# Side Chains at the Interface of a Minibinder and a Toprim Protein

Our target was a Toprim domain-containing protein from Candidatus Woesearchaeota archaeon.

Target sequence: MNLDDWIRKLRLEQPLIVVEGVKDKRALVALGFKKIILLQGRPLFTIVEEVADLTNSCLILTDLDAEGKKLYAALKKGLQRHKVKVDDRFRHFLFKETTLRHVEGLAKYAEVRGTTLHSLEFVD

Starting binder sequence: SEELRRRLRRRGRRPLEEAYEGYFRRRGMTEDEAFEYVYDLVADADDPDDMIDFILRQLRLAAREAQ

Predicted starting complex, target first:
């Protein structure tokens, strides 16, 4: 599966997705995702409890740099303790098959594809 | 596990105490359960000290939000 196939599949599923910041959320909204939890400097353990109240499975899309990997590991461990399945297949795809290391970089992908929105329609 | 305890002790007593009292205890975790959580993350980390510092920072943020 390439990136287009992944995005199409995940748009149909509409999983709950945890991201770090506003730019990351904007990138995902531009790609058609609707269920997004924003960390935005909030304590990760509070986020774990919030997610566990909402769903049994989710995706974690923190940045693929060293700091984002630490955040990912801690979130995944906390969610697993609450019986939430973390589906990490798309994150592995991004890390392994693309040069993206920052989730906000998906906004450029959405622009190039000519998807339904420039990411700024709500912000404007 | 004894190595993790040594690394935690080198950071002094207060940061660990604040982390446990500020978050883990309030969520019903025992000290042993909190230690296991930190141990698992540190054991898999490329840089154990960096992971410890990251976790302690996150727990301090959680403690402040609860106030």
């Amino acid at each position: 599966m390439n990136l287009d196939d992944w995005i199409r599949k995940l748009r149909l599923e509409q999983p709950l997705i945890v991201v770090e910041g506003v730019k990351d959320k904007r990138a995902l909204v531009a790609l058609g995702f609707k269920k997004i939890i924003l960390l935005q400097g909030r304590p990760l353990f509070t986020i774990v409890e919030e997610v566990a109240d909402l769903t049994n499975s989710c995706l974690i899309l923190t940045d693929l740099d060293a700091e984002g990997k630490k955040l990912y590991a801690a979130l995944k461990k906390g969610l697993q303790r609450h019986k939430v399945k973390v589906d990490d297949r798309f994150r592995h795809f991004l890390f392994k098959e693309t040069t993206l290391r920052h989730v906000e970089g998906l906004a450029k992908y959405a622009e190039v594809r000519g998807t339904t929105l420039h990411s700024l329609e709500f912000v404007d | 596990s004894e190595e993790l305890r040594r690394r935690l002790r080198r950071r002094g007593r207060r940061p660990l105490e604040e982390a446990y009292e500020g978050y883990f205890r309030r969520r019903g975790m025992t000290e042993d359960e909190a230690f296991e959580y930190v141990y698992d993350l540190v054991a898999d980390a490329d840089d154990p000290d960096d992971m410890i510092d990251f976790i302690l920072r996150q727990l301090r943020l959680a403690a402040r939000e609860a106030q």

The structures and binding effects here were all computed, and it would take experiments to confirm them.

## Helix 3 against the target's Lys70 and Leu44

In round one, the binder mutation Asp50→Glu was predicted to weaken binding to the target. Aspartate, on helix 3, had rested against target Lys70 and formed a salt bridge with it, while glutamate only grazed that lysine. The charge was the same, so the extra methylene probably spoiled the geometry. The starting design remained the template, meaning the best design so far, on which each new variant was built.

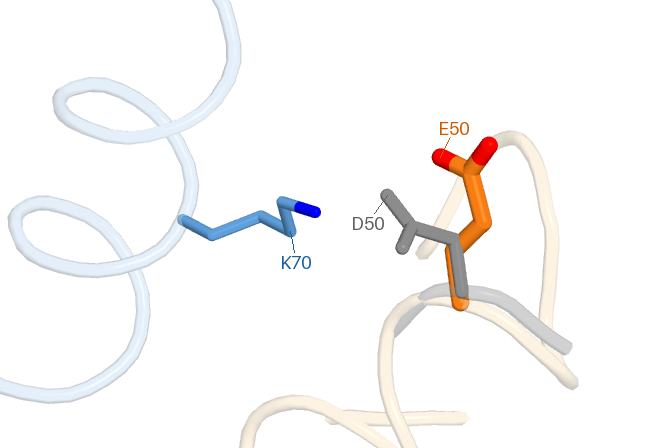
Binder Asp50→Glu beside target Lys70, with the old side chain in gray, the new one in orange and the target in blue. Here and below, any dashes link polar atoms that lie close in one sampled model; the discussion ignores those that don't recur across predictions.

For Gln58→Ala, further along that helix, the affinity prediction pointed down. Glutamine had hydrogen-bonded to the backbone of target Leu44 and lain against both Leu44 and Phe45. Alanine's side chain could make no such bond, and the variant had no reliable placement on the target.

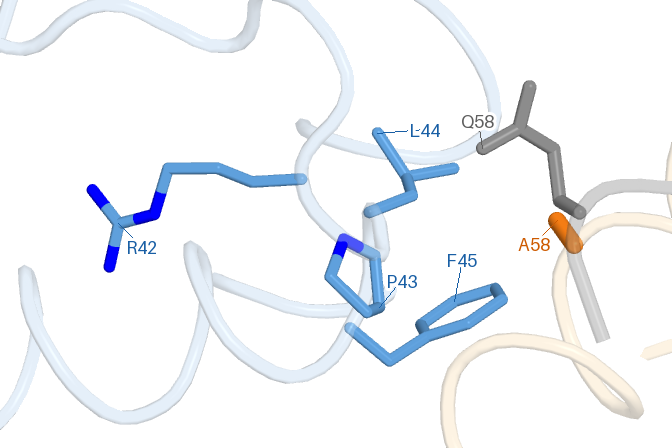
Binder Gln58→Ala near target Pro43, Leu44 and Phe45.

In the Phe54→Asp variant, predicted recognition of the target was far poorer than in the template. The ring had sat against target Lys70 and Leu71, and without it no convincing complex emerged. We might have expected an acid to suit a nearby lysine, but this spot apparently needed a nonpolar partner for the leucine and the lysine's carbon chain.

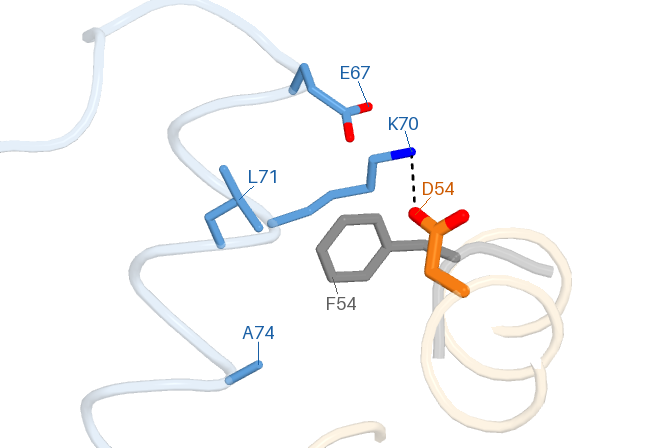
Binder Phe54→Asp among target Glu67, Lys70, Leu71 and Ala74.

What Gln58→Leu did, basically, was reduce predicted binding, and the binder's placement again became uncertain. Leucine offered roughly glutamine's bulk without its polar tip. Together with the alanine result, that suggested the hydrogen bond to target Leu44 mattered more than filling the space.

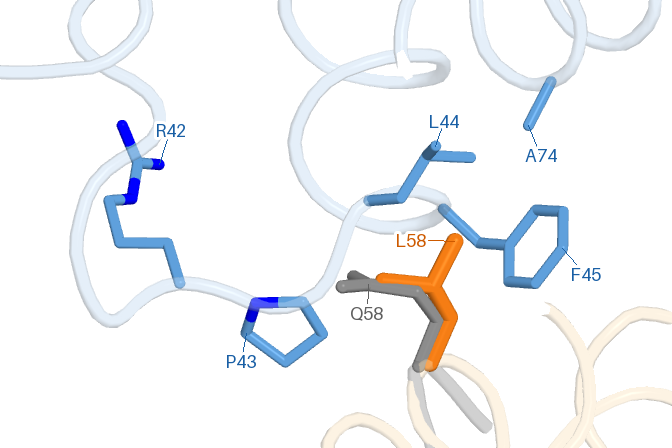
Binder Gln58→Leu near target Pro43, Leu44, Phe45 and Ala74.

Phe54→Gln was predicted to weaken binding sharply, and it gave no dependable bound arrangement. Glutamine was neutral, so charge alone could hardly explain the aspartate result. More likely, both variants missed the large ring against target Lys70 and Leu71. The template was still the starting design.

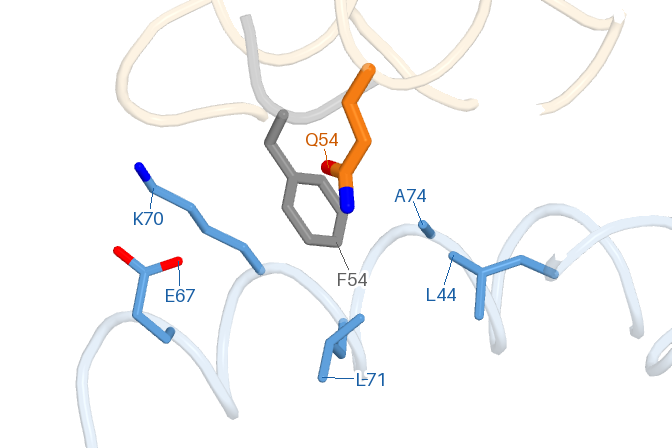
Binder Phe54→Gln among target Leu44, Lys70 and Leu71.

## Around the target's Pro43 and Glu49

Round six paired Glu33→Arg on helix 2 with Glu65→Tyr on helix 3, and computed affinity came out about level. Binder Glu33 had only brushed target Arg81, and arginine put a like charge beside it, while binder Asp40 gained a salt bridge to it. Tyr65 gave up a hydrogen bond to target Thr46 but lay across the target's Arg42, Pro43 and Thr46. Gains and losses may have cancelled, and neither mutation was kept.

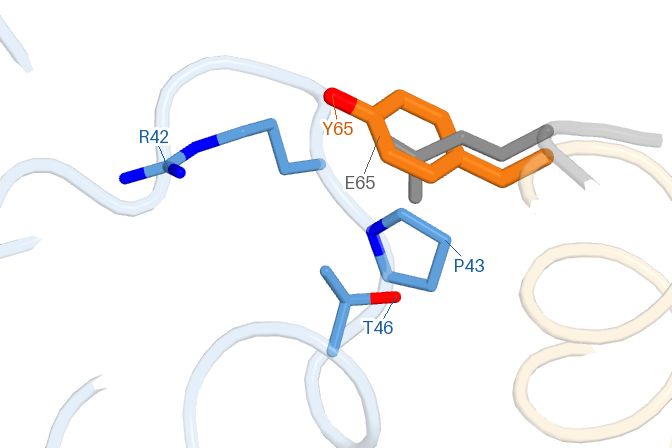
Binder Glu65→Tyr beside target Arg42, Pro43 and Thr46.

In the Arg27→Gly variant, modelled recognition of the target improved over the template. Arginine, on helix 1, had formed a salt bridge with target Glu49, whereas glycine made no lasting contact. So the contacts did not explain this gain. The Gly27 design became the template.

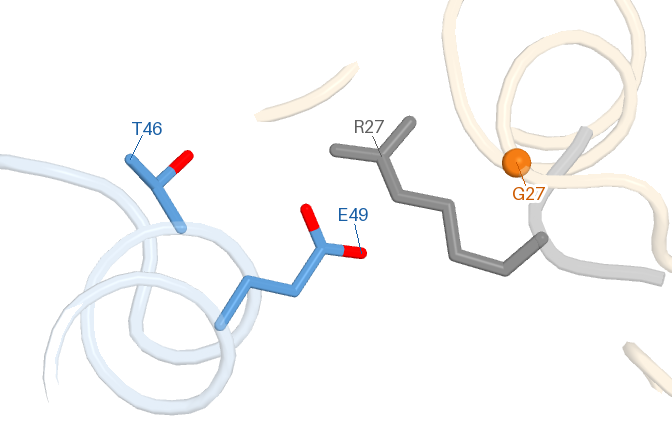
Binder Arg27→Gly near target Thr46 and Glu49.

## The helices surrounding the target's Phe45

What Tyr23→His, Phe24→Val, Ala62→Glu and Glu65→His did together was reduce predicted binding. On helix 1, His23 still touched target Phe45 but lacked tyrosine's hydrogen bonds to that residue's backbone and to target Glu49. Val24 lost touch with Phe45 altogether. On helix 3, Glu62 reached target Phe45 as well as Pro43, His65 dropped the bond to target Thr46, and Gln58 lost its bond to target Leu44. The missing hydrogen bonds were a plausible cost, though no single mutation could be blamed.

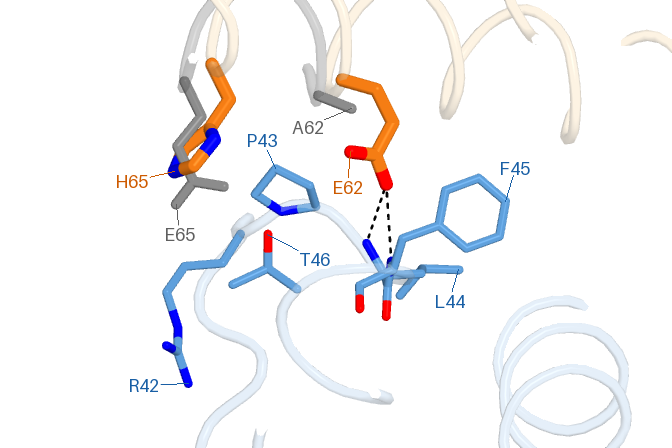
Binder Ala62→Glu and Glu65→His near target Pro43, Phe45 and Thr46.

Tyr23→Asn, Leu41→Gln, Leu59→Phe and Glu65→Tyr were together predicted to weaken binding greatly. Asn23 held none of tyrosine's contacts. On helix 2, Leu41 had touched target Phe45, Ala74 and Lys77; glutamine kept only Lys77 and added a bond to the backbone of target Ala73. Phe59 stayed on target Phe45 and Tyr65 on target Pro43, but binder Gln58 again lost its backbone bond. A looser grip around Phe45 seemed a likely cause, and the Gly27 template stood.

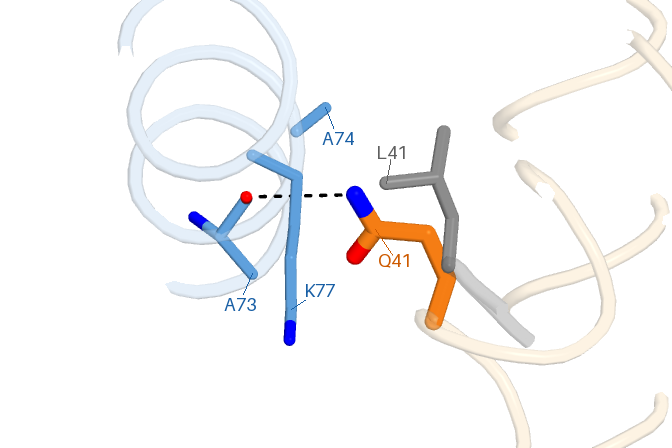
Binder Leu41→Gln near target Ala73, Ala74 and Lys77, with the old binder laid onto the new pose.

For Tyr37→Phe with Gln58→Glu, the affinity prediction went up. On helix 2, Phe37 kept the ring's contacts with target Phe45, Gly78 and Arg81 and added Lys77. Glu58 preserved the bond to the backbone of target Leu44, consistent with this position needing a hydrogen-bond acceptor. Elsewhere, binder Arg26 gained a salt bridge to target Glu49, while binder Asp44 and Arg57 lost theirs. The credit could not be divided, and both mutations entered the template.

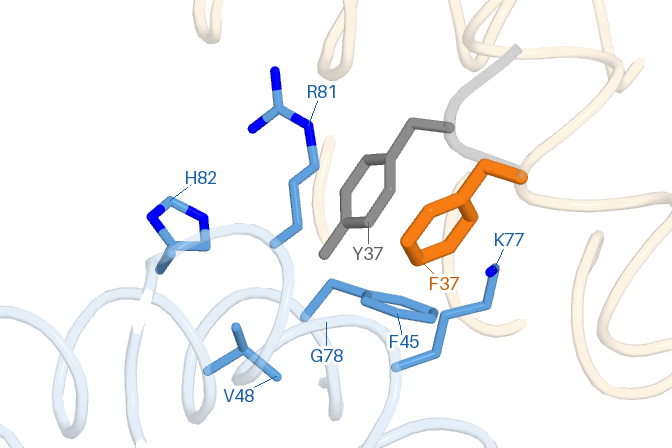
Binder Tyr37→Phe among target Phe45, Lys77, Gly78 and Arg81.

## Across the face from the target's Gly41 to Lys70

In the variant with Ser1→Asp and Leu61→Lys, predicted recognition was poorer than in the template. Binder position 1 had no stable contact either way. On helix 3, lysine exchanged leucine's contact with target Pro43 for a hydrogen bond to the backbone of target Gly41, and binder Glu58 and Ala62 came off target Phe45. The new bond perhaps failed to repay the lost nonpolar contact, and the pair was dropped.

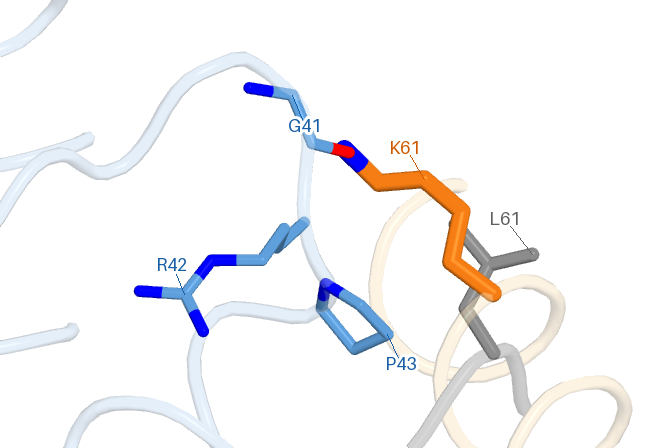
Binder Leu61→Lys beside target Gly41, Arg42 and Pro43.

What Gly27→Arg, Phe37→Tyr, Met51→Gln and Ala62→Leu did, basically, was boost predicted binding. The first two restored starting residues: Arg27 recovered its salt bridge to target Glu49 as binder Arg26 lost its own, and Tyr37 lay against target Phe45, Arg81 and His82. Gln51 kept methionine's contact with target Lys70 and added a hydrogen bond to its backbone. Leu62 spanned target Pro43 and Phe45, where alanine had reached only Phe45, and binder Phe24 and Val38 also closed in on that ring. A snugger fit may have helped, but no mutation was tested alone. All four went into the template.

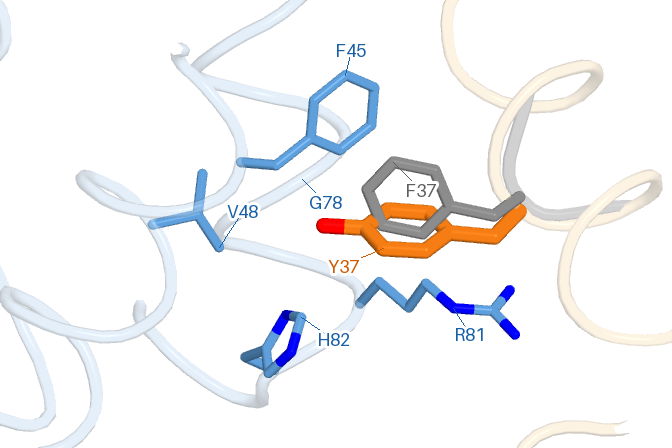
Binder Phe37→Tyr near target Phe45, Arg81 and His82, with the old binder laid onto the new pose.

Phe24→Gly, Arg27→Asp, Val42→Ala and Phe54→Ile were predicted to weaken binding severely, leaving no trustworthy complex to inspect. Binder Val42 had made no regular contact, but Phe24 had touched target Phe45, and Phe54 had covered target Leu44, Lys70 and Leu71. Removing both rings while putting an acid near target Glu49 could have hurt in several ways. The template stayed as it was.

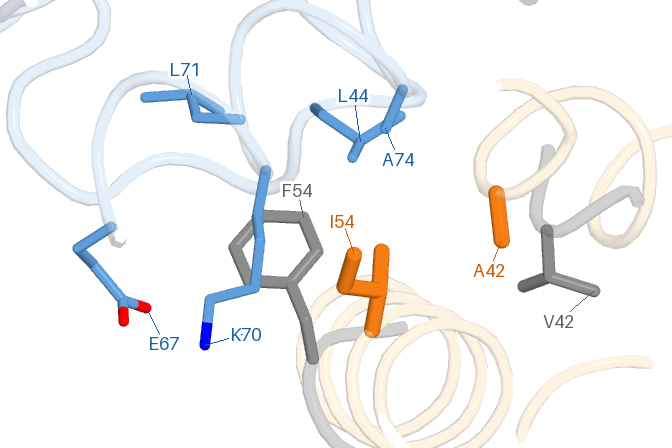
Binder Phe54→Ile and Val42→Ala with target Leu44, Lys70 and Leu71, the variant laid onto the earlier design's pose.

With Phe24→Thr and Asp50→Trp, computed affinity fell steeply. Thr24 lost contact with target Phe45. Trp50 leaned on target Lys70 and Leu71 and hydrogen-bonded to target Glu67, but the salt bridge was gone. The whole binder shifted, and its Tyr23 lost the bonds to target Phe45 and Glu49. New local contacts had apparently come at the expense of the wider fit, and neither mutation was retained.

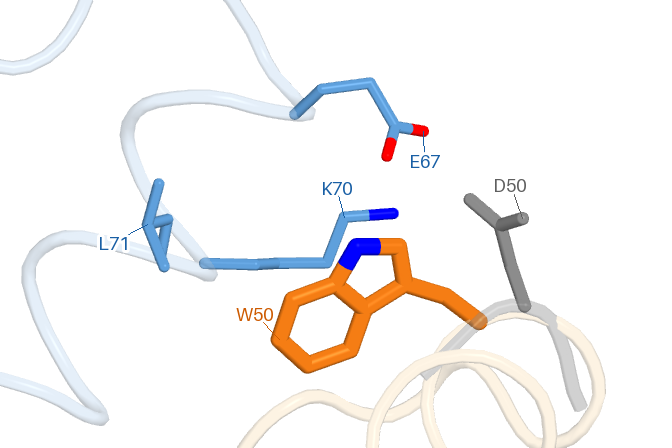
Binder Asp50→Trp near target Glu67, Lys70 and Leu71, with the old binder laid onto the new pose.

## The leucines facing the target's Pro43 and Phe45

In the Leu62→Ile variant, modelled recognition was poorer than in the template. Isoleucine still touched target Pro43 and Phe45, but binder Tyr23, Val38 and Leu61 lost contact with target Thr46, Phe45 and Arg42, respectively. Branching closer to the backbone may have nudged the fit, so that even an isomer was no substitute. Leucine stayed.

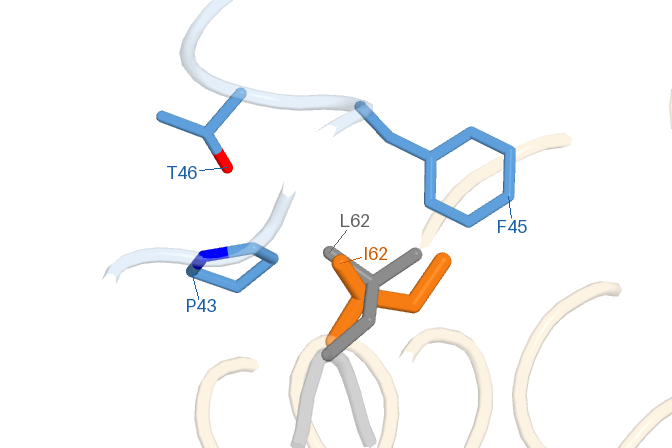
Binder Leu62→Ile beside target Pro43, Phe45 and Thr46.

What Leu41→Glu, Leu61→Lys, Leu62→Ile and Glu65→Ala did was cut predicted binding drastically, with no credible placement on the target. In the template, Leu41 had rested on target Phe45 and Lys77, and the other three had all touched target Pro43. A charge beside the Phe45 ring was plausibly costly, but Ile62 had already fared worse alone and Lys61 in a pair, so the blame could not be assigned. None was carried forward.

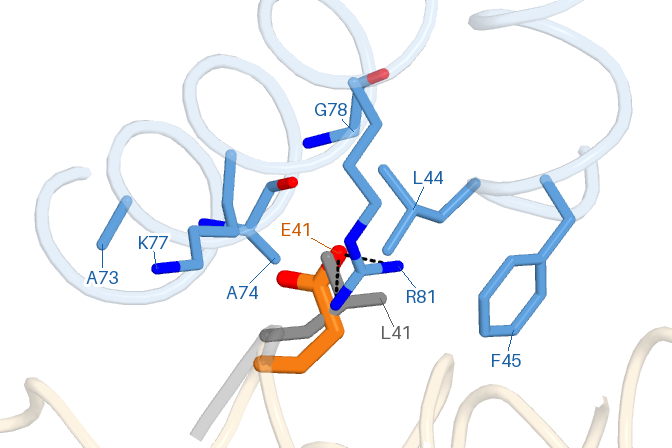
Binder Leu41→Glu among target Phe45, Ala74, Lys77 and Gly78.

## The whole interface

The best design was the template from round twelve, with a confidently modelled interface and far better predicted binding than the start. Positions 27 and 37 had changed and changed back, leaving Met51→Gln, Gln58→Glu and Ala62→Leu as its only differences.

Final binder sequence: SEELRRRLRRRGRRPLEEAYEGYFRRRGMTEDEAFEYVYDLVADADDPDDQIDFILRELRLLAREAQ

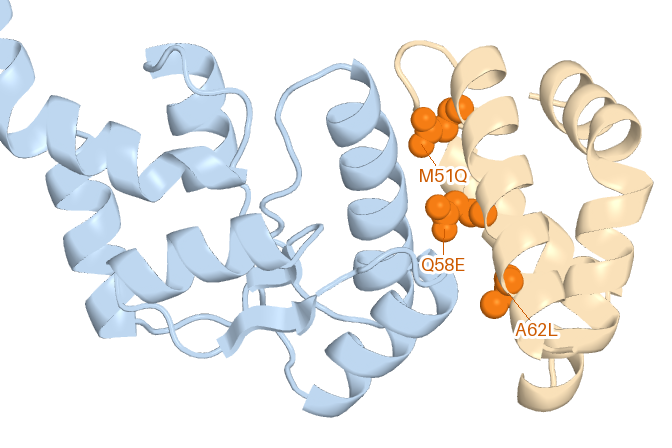
The final complex, with the target in pale blue, the binder in pale orange and the side chains that differ from the start as orange spheres.

So what did this target want? The predictions favored a nonpolar enclosure for its Phe45, built from binder Tyr23, Phe24, Tyr37, Val38, Leu41, Leu59 and Leu62, with Leu61 and Leu62 covering target Pro43. Either tyrosine or phenylalanine served at binder position 37. The clearest single-mutation evidence supported phenylalanine at 54, against target Leu44, Lys70 and Leu71.

They also favored polar groups that reached the target's backbone: binder Tyr23 to Phe45, glutamine or glutamate at 58 to Leu44, and possibly Gln51 to Lys70. The short acid at binder position 50 suited target Lys70, whereas the salt bridge from binder Arg27 appeared dispensable.

The predictions argued against polar replacements at binder position 54, nonpolar ones at 58, a longer acid at 50 and isoleucine at 62. More tentatively, since these mutations came in groups, they argued against shrinking the rings at 23 and 24 or making 41 and 61 polar.